A nanobody against a helical patch of a DUF4279 protein

The surface this nanobody covers is mostly helix, with a short piece of loop alongside. It offers a mix of aromatic rings, leucines, small side chains and polar groups, and it belongs to a DUF4279 domain-containing protein from Microbacterium hydrocarbonoxydans. All the structures and binding effects described here come from computation, not measurement.

The target sequence is: MNSSQPELTHTSRAYFRVTSSSMTLDEMIGVLGVAPSSGWSNGDRVTRGNGSFERVMTFSSWTLESPLGLDAPMHEKLESLYEPVLGLSWRLSGHDSLRCTLQLVQYFSEPGDLGFNLSNNWLSLLAAVGAEFDVDQYR

The starting nanobody, 116 residues long, is: EVQLVESGGGLVQAGGSLRLSCAASGSLTGIVFTGWYRQAPGKQRVVVASITSTGIILYSNSVKGRFTISRDNAKNTVYLQMNSLKPEDTAVYYCWLRKYSGEPYWGQGTQVTVSS

Here is the predicted structure of the unmutated complex.
């Protein structure tokens, strides 16, 4: 649908995240064969805010984030992740200690086009690796 | 404990078709993924198509609509039907499978060459 509404600004993120309570980040990198965009190991200390409190992580996280900027369309971000995650699919299969999530995050500053869709390719890939799909939306 | 034998590669003109076969033998219980990778000269081996034990089919975007993976469980064989072939499809095509645990098994590869 084409819209004649005023120009709007939205930012968003898309990333694929693998977590484990039994592996370190280095062990996860060994299994997946690909370095993450970001991550931590079970037992890492994470400081939040301006350093006012600390949390010891109880799980390891390996995250692959779309390389596109915050203002890029969500469908392009999803496209940029598809082939890299497809390449991981067999490494993810059969590992009960790994949990996977495709995560979308939308930040809305004004009314506008809020929609997104997952392609049949993405739906098949998520099903094949047993991934969850999660969407966080912020105003 | 698993042997994979590929066949069906060869030389074909652009626009043509080939059908690859991969016959599996040995200890075949516990297979969770099977499919095809390819490796073009000077490039990394990349996924082409795969099929899970539950029948979910995945394709690389570069081949979707042109290639079709299928499986014949009675023959323990996976196929790759390659239509509308392009010179950029030239590669060694590897059959592979993975059981619930352990590293994947790979075939020796079969050459596909697409001439313009």
């Amino acid at each position: 649908m084409n819209s004649s509404q005023p120009e709007l600004t939205h930012t968003s993120r898309a990333y694929f995240r693998v977590t484990s309570s039994s592996m370190t980040l280095d062990e996860m990198i060994g299994v997946l064969g690909v370095a993450p965009s970001s991550g931590w190991s079970n037992g890492d200390r994470v400081t939040r805010g301006n350093g006012s409190f600390e949390r010891v992580m109880t799980f390891s996280s390996w995250t692959l984030e779309s390389p596109l900027g915050l203002d890029a369309p969500m469908h392009e971000k999803l496209e940029s992740l598809y082939e890299p995650v497809l390449g991981l699919s067999w490494r993810l299969s059969g590992h009960d200690s790994l949990r996977c999530t495709l995560q979308l995050v939308q930040y809305f500053s004004e009314p506008g086009d809020l929609g997104f869709n997952l392609s049949n390719n993405w739906l098949s890939l998520l099903a094949a690796v047993g991934a969850e799909f999660d969407v966080d939306q912020y105003r | 404990e698993v042997q994979l034998v590929e066949s069906g590669g060869g030389l074909v003109q652009a626009g043509g078709s080939l059908r690859l076969s991969c016959a599996a033998s040995g200890s075949l219980t516990g297979i969770v993924f099977t499919g095809w990778y390819r490796q073009a000269p000077g490039k990394q081996r990349v996924v082409v198509a795969s099929i899970t034990s539950t029948g979910i089919i995945l394709y690389s975007n570069s081949v979707k609509g042109r290639f079709t993976i299928s499986r014949d469980n009675a023959k323990n064989t996976v196929y790759l039907q390659m239509n509308s072939l392009k010179p950029e499809d030239t590669a060694v095509y590897y059959c592979w499978l993975r059981k619930y645990s352990g590293e994947p098994y790979w075939g020796q590869g079969t050459q596909v060459t697409v001439s313009s």

Residues are numbered sequentially along each chain, not by an antibody scheme. The binder meets the target with its three variable loops, CDR1 to CDR3, and with part of its framework. Each round makes one or two replacements in the parent, meaning the best design so far.

Round 1 makes Y100H in CDR3, where the binder's Tyr100 hydrogen bonds to the target's Asp96. The Y100H form is predicted to grip the target more tightly, and it becomes the parent. The shorter histidine gives up that bond and only grazes the target's Gly94, so the contacts do not explain the gain.

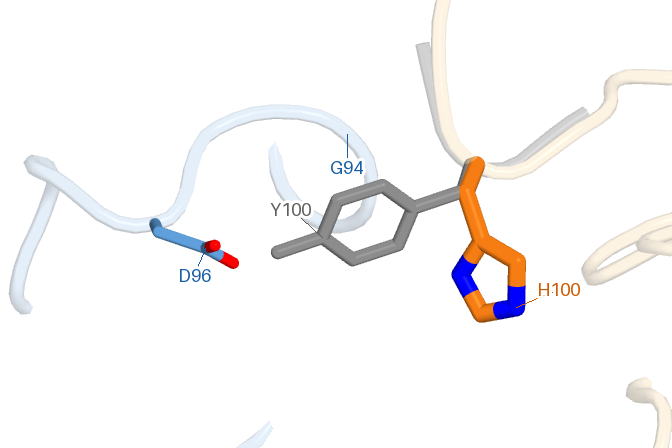
Y100H is shown with target Gly94 and Asp96, the old side chain in gray, the new one in orange and the target's residues in blue. Dashes in these pictures mark polar contacts in a single prediction; the description keeps to bonds found in a majority of the models.

Round 2 tries P104M, replacing a CDR3 proline that rests against the target's Trp90. Modelled in complex with the target, the variant is seemingly a far weaker binder, and it is dropped. Methionine still lies against Trp90, so contact alone is not enough. Proline's ring restricts the backbone, and a flexible side chain may leave the loop less well shaped for binding.

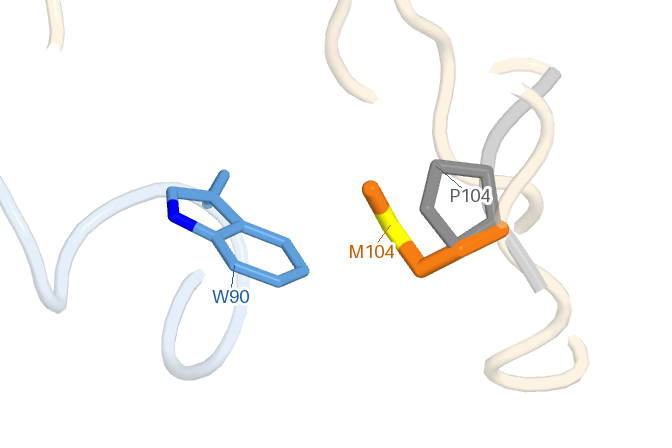
P104M is shown beside target Trp90.

Round 3 makes Y59V in CDR2, where the backbone of the binder's Tyr59 hydrogen bonds to the target's Tyr82. The short version of the prediction: likely no change in binding, so the parent stays. Valine makes the same bond, which is probably why the aromatic ring can go at little cost.

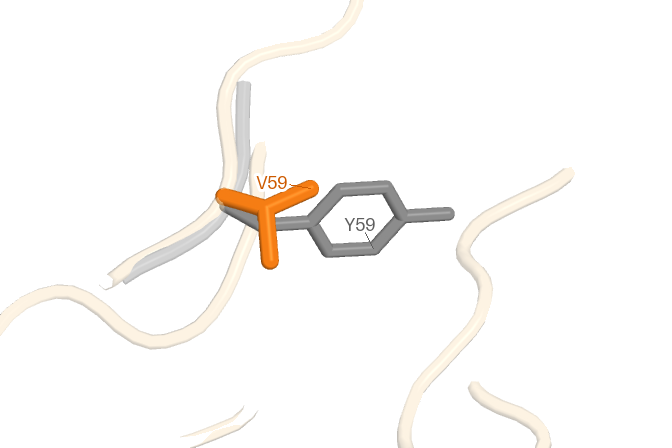
Y59V is shown, with no target residue close enough to be drawn.

Round 4 pairs I57T in CDR2 with R98K in CDR3. The binder's Ile57 just brushes the target's Ser124, while its Arg98 lies against the target's Trp90 and hydrogen bonds to that residue's backbone. The binder bearing both is expected to stick better than the parent, and they are carried forward with Y100H. Thr57 keeps the light touch on Ser124, and Lys98 stays against Trp90 without the hydrogen bond. The binder's Asn61 also settles against the target's Glu83. A small shift in seating may be helping, but neither replacement can take the credit alone.

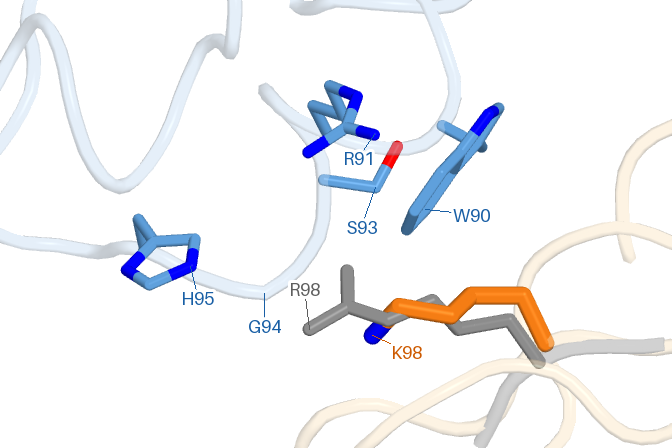
R98K is shown with target Trp90, Arg91, Ser93, Gly94 and His95.

Round 5 tries L58F in CDR2, where the binder's Leu58 nestles among the target's Leu86, Ser124, Leu125 and Ala128. With L58F, the modelled complex seems far more loosely bound, and the parent stays. The variant cannot be placed on the target with any confidence. Phenylalanine is hydrophobic too, so the likely trouble is shape: a broad, rigid ring may not fit where leucine does.

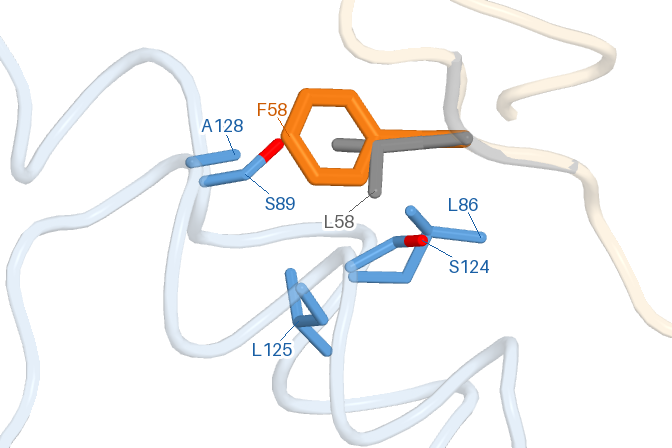
L58F, laid onto the parent's pose, is shown with target Leu86, Ser89, Ser124, Leu125 and Ala128.

Round 6 combines T52F in CDR2 with W96Y in CDR3. The binder's Thr52 touches the target's Ala128, and its Trp96 leans on the target's Trp90. This variant is predicted to bind much less tightly than the parent and is set aside. Phe52 still meets Ala128, but Tyr96 makes no lasting contact, and the binder's Phe33 comes away from the target's Ser89. Losing the contact between the tryptophans is a plausible cause, though the added bulk at position 52 could also matter.

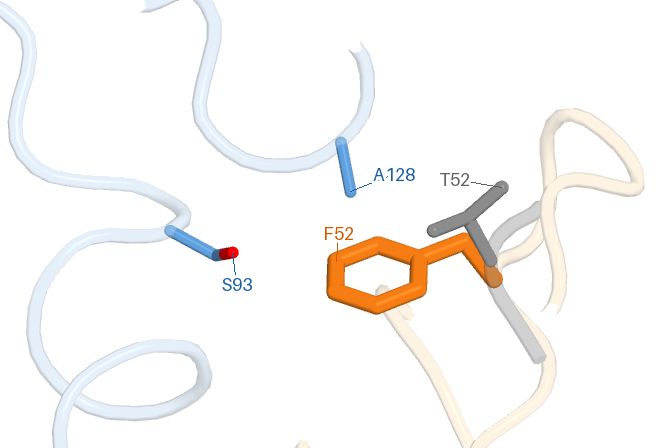
T52F is shown with target Ser93 and Ala128.

Round 7 makes L58Y, again replacing the binder leucine that sits among the target's Leu86, Ser124, Leu125 and Ala128. The L58Y form is computed to grip far less tightly and is not kept. No dependable bound arrangement emerges. Tyrosine brings a ring plus a hydroxyl to a largely nonpolar spot, and as with phenylalanine, the ring may simply be too large.

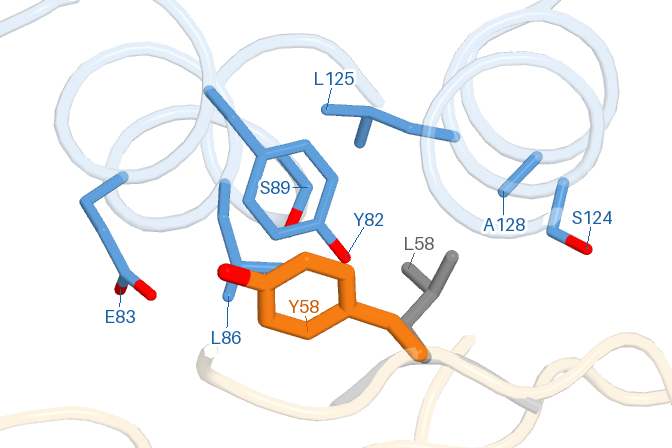
L58Y, laid onto the parent's pose, is shown with target residues including Tyr82, Leu86, Leu125 and Ala128.

Round 8 joins F33S in CDR1 to I56H in CDR2. The binder's Phe33 covers the target's Ser89, Trp90 and Ser93, and its Ile56 lies along the target's Ser124, Ala127 and Ala128. In the model this is seemingly a much weaker binder, so the parent stands. Its position on the target is too uncertain to read contacts from. Both replacements trade a hydrophobic side chain for a more polar one, and either could be responsible.

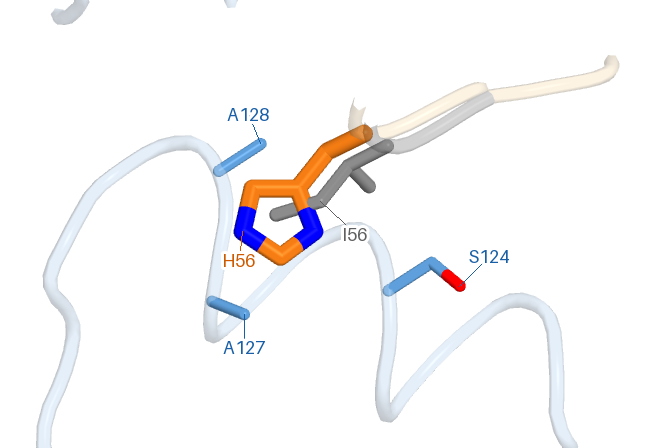
I56H is shown with target Ser124, Ala127 and Ala128.

Round 9 tries T54S, at a CDR2 threonine that has no consistent contact with the target. In brief, the prediction is for about the same binding, and the parent is retained. Serine makes no regular contact either, so the missing methyl group probably matters little. The binder's Asn61 stops resting against the target's Glu83, which suggests that this contact is not decisive.

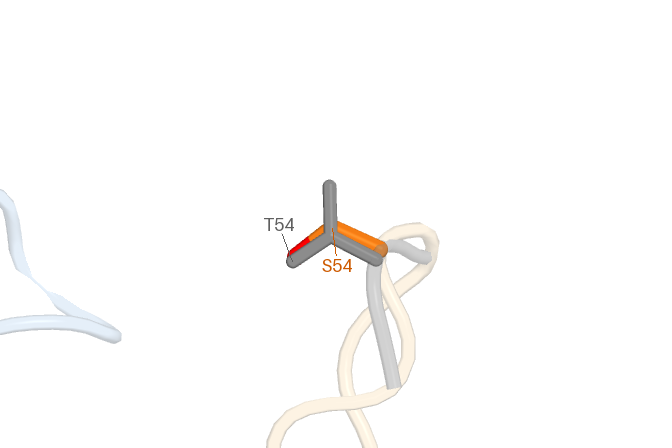
T54S is shown, with no target residue near enough to appear.

Round 10 makes P104H, at the CDR3 proline next to the target's Trp90. The binder bearing P104H is predicted to stick far worse than the parent and is discarded. Histidine still touches Trp90. The binder's Lys98 even gains hydrogen bonds to the backbone of the target's Trp90 and Ser93, while its Asn61 loses the packing with the target's Glu83. As with methionine, what is missed may be proline's compact shape and stiff backbone.

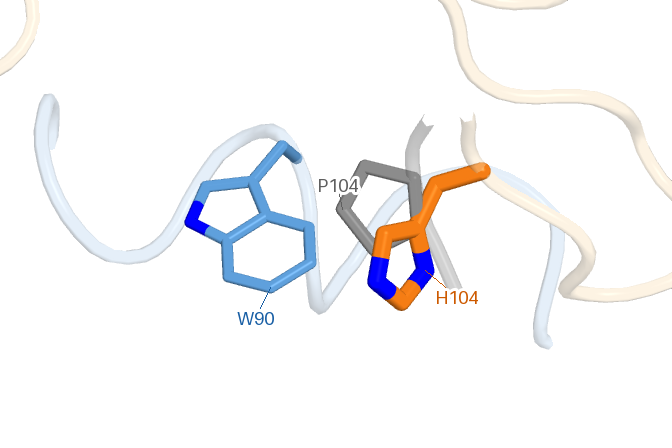
P104H is shown beside target Trp90.

Round 11 pairs V32L in CDR1 with Y59N in CDR2. The binder's Val32 scarcely reaches the target's Ser93, and its Tyr59 makes the backbone hydrogen bond to the target's Tyr82. With these two, the computed complex seems more loosely bound, and neither is kept. Leu32 now sits against Ser93 and Asn59 preserves the bond, so the contacts offer no clear reason for the decline.

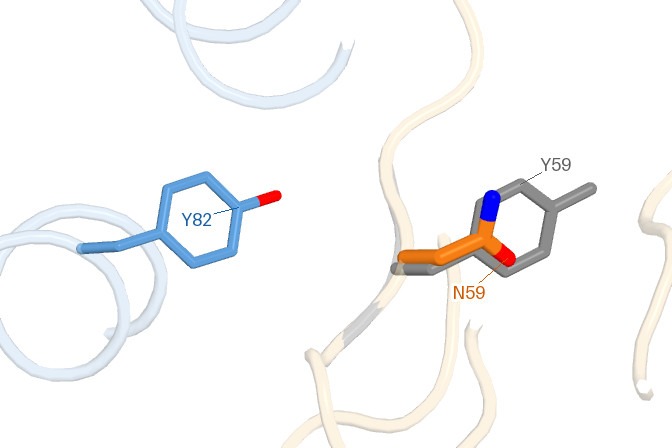
Y59N is shown with target Tyr82.

Round 12 combines F33D and L58I. The binder's Phe33 spans the target's Ser89, Trp90 and Ser93, while its Leu58 meets the target's Leu86, Ser124, Leu125 and Ala128. The variant is expected to bind far less tightly than the parent, which stays. Asp33 hydrogen bonds to Ser93 but loses the ring's packing, and Ile58 lets go of Ser124. Elsewhere, binder Tyr37 gains packing against target Trp90, binder Lys98 bonds to the backbone of target Ser93, and binder Asn61 eases off target Glu83. A charge in place of a ring beside Trp90 is probably costly, although isoleucine's different branching may contribute.

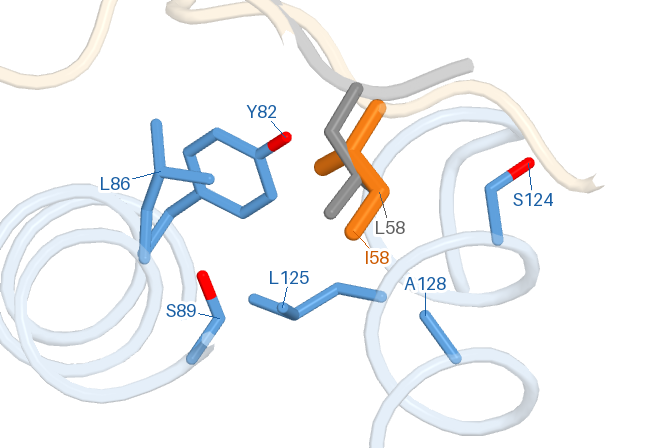
L58I is shown with target residues including Leu86, Ser124, Leu125 and Ala128.

Round 13 makes F33W and K98L. The binder's Phe33 and Lys98 both lie against the target's Trp90, with the phenylalanine also on the target's Ser89 and Ser93. This form is predicted to grip about as tightly as the parent and does not displace it. Trp33 holds on to Ser89 and Trp90, hydrogen bonds to Ser93 and extends to the target's Ala128 and Val129. Leu98 stays on Trp90, and the binder's Tyr37 gains a hydrogen bond to the backbone of the target's Gly87. An aromatic ring at 33 and a stretch of hydrocarbon at 98 may be enough, though a gain from one replacement could be masking a loss from the other.

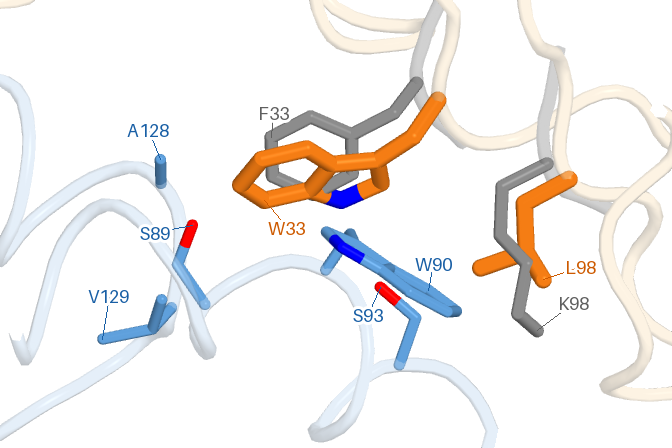
F33W and K98L are shown with target Ser89, Trp90, Ser93, Ala128 and Val129.

Round 14 tries L58V with K98H, changing the binder leucine that touches the target's Leu86, Ser124, Leu125 and Ala128, and the lysine on the target's Trp90. Modelled with the target, the variant appears to be a far weaker binder and is dropped. Val58 falls short of Ala128, which the binder's Phe33 now touches. His98 stays on Trp90 and hydrogen bonds to the target's Ser93, while binder Asn61 loses its packing with target Glu83. Valine may underfill a space shaped for leucine, but its effect cannot be separated from the histidine's.

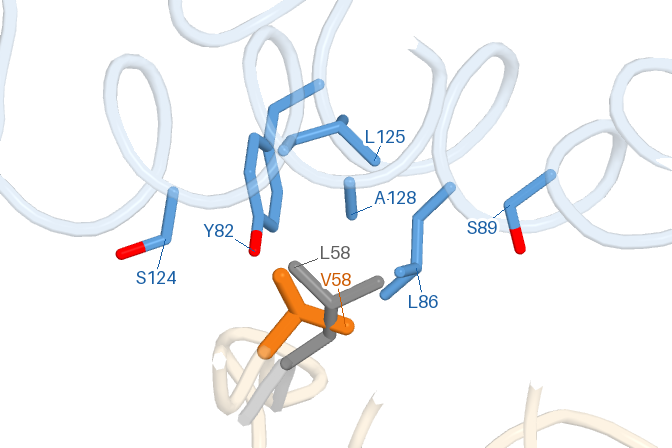
L58V is shown with target residues including Leu86, Ser124, Leu125 and Ala128.

Round 15 puts L58F together with E103V in CDR3. The binder's Leu58 sits in its site by the target's Leu86 and Leu125, and its Glu103 only skims the target's Trp90. The short version of the prediction: likely much worse binding, so the parent remains. No reliable placement is found. L58F alone behaves the same way, so the ring is probably sufficient cause, and E103V does not rescue it.

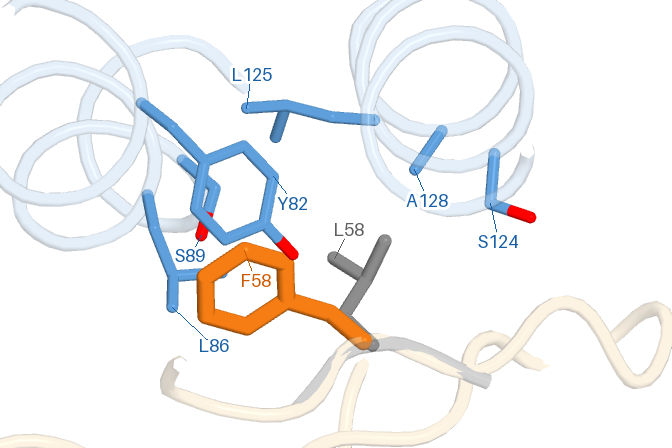
L58F, with this variant laid onto the parent's pose, is shown with target residues including Tyr82, Leu86, Leu125 and Ala128.

Round 16 combines L58Y and P104K, replacing the binder's leucine beside target Leu86 and Leu125 and its proline on target Trp90. The binder bearing both is computed to stick far worse than the parent and is set aside. How it would sit on the target is unclear. L58Y already carries a large penalty alone, so this says little about lysine at 104.

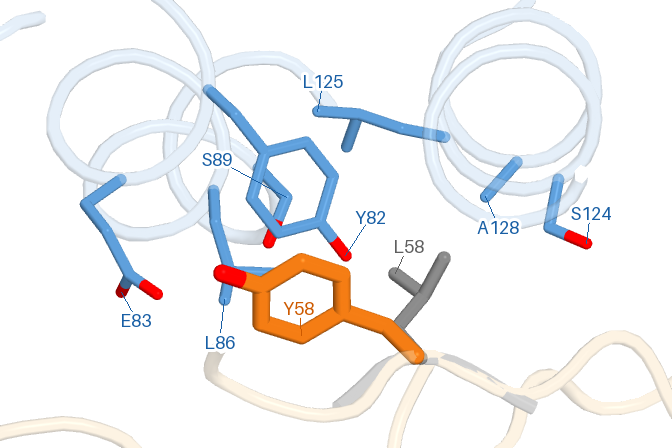
L58Y, with this variant laid onto the parent's pose, is shown with target residues including Glu83, Leu86, Leu125 and Ala128.

Round 17 pairs F33I with T57G. The binder's Phe33 covers the target's Ser89, Trp90 and Ser93, and its Thr57 lightly touches the target's Ser124. With this pair, the modelled complex seems much more loosely bound, and the parent stays. Ile33 keeps Trp90 and Ser93 but loses Ser89, while Gly57 still grazes Ser124. Isoleucine may cover the patch less well than a flat ring, glycine may loosen CDR2, or both.

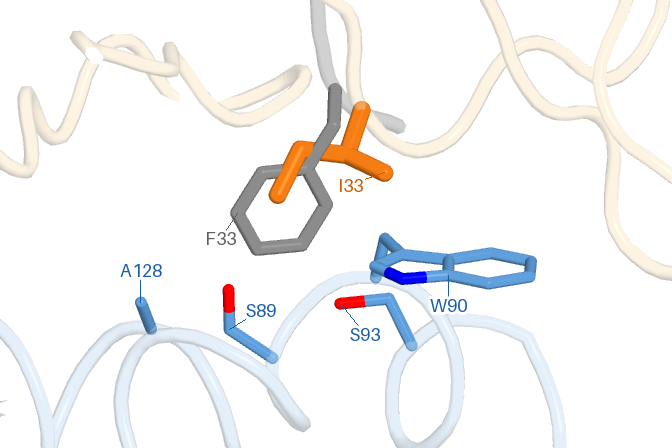
F33I is shown with target Ser89, Trp90, Ser93 and Ala128.

The best design overall is the one from round 4, carrying I57T, R98K and Y100H. It is predicted to bind far better than the starting nanobody, with moderate confidence in the modelled interface.

Its sequence is: EVQLVESGGGLVQAGGSLRLSCAASGSLTGIVFTGWYRQAPGKQRVVVASITSTGITLYSNSVKGRFTISRDNAKNTVYLQMNSLKPEDTAVYYCWLKKHSGEPYWGQGTQVTVSS

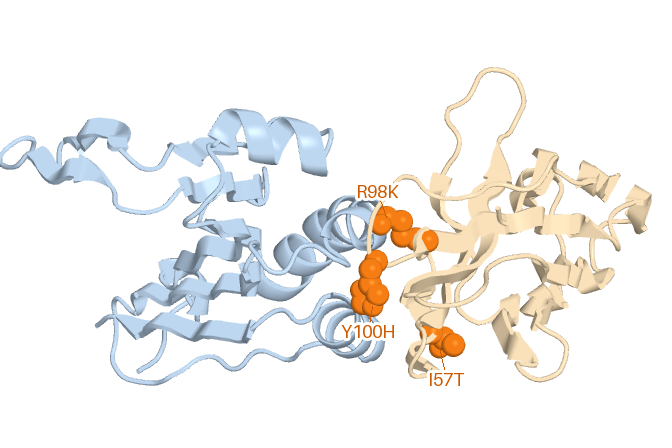
The whole final complex is shown with the target in pale blue, the binder in pale orange and the side chains from I57T, R98K and Y100H as orange spheres.

The predictions favor a binder that fits closely at two places on this target. One is the target's Trp90, surrounded by the binder's Phe33, Trp96, Lys98 and Pro104, with a hydrogen bond from its framework Tyr37. Proline is clearly preferred at 104 over methionine or histidine. An aromatic ring at 33 and tryptophan at 96 also look worth keeping, though that evidence comes from paired replacements. The other place is the helical surface around the target's Leu86, Ser124, Leu125 and Ala128, which takes the binder's Leu58, with its Ile56 and Thr52 alongside. Leucine is the favored side chain at 58: phenylalanine and tyrosine each sharply weaken predicted binding, as do the pairs containing isoleucine or valine.

Around these places, the binder's Asn61, Lys64 and the backbone at position 59 engage a more polar patch formed by the target's Tyr82, Glu83 and Asn121. There is room for valine at binder position 59 and serine at 54, and the predicted gains come from histidine at 100 and from threonine at 57 together with lysine at 98. The predictions argue against rings at 58, against giving up the ring at 33 or the proline at 104, and against counting on extra hydrogen bonds to make up for a poorer fit.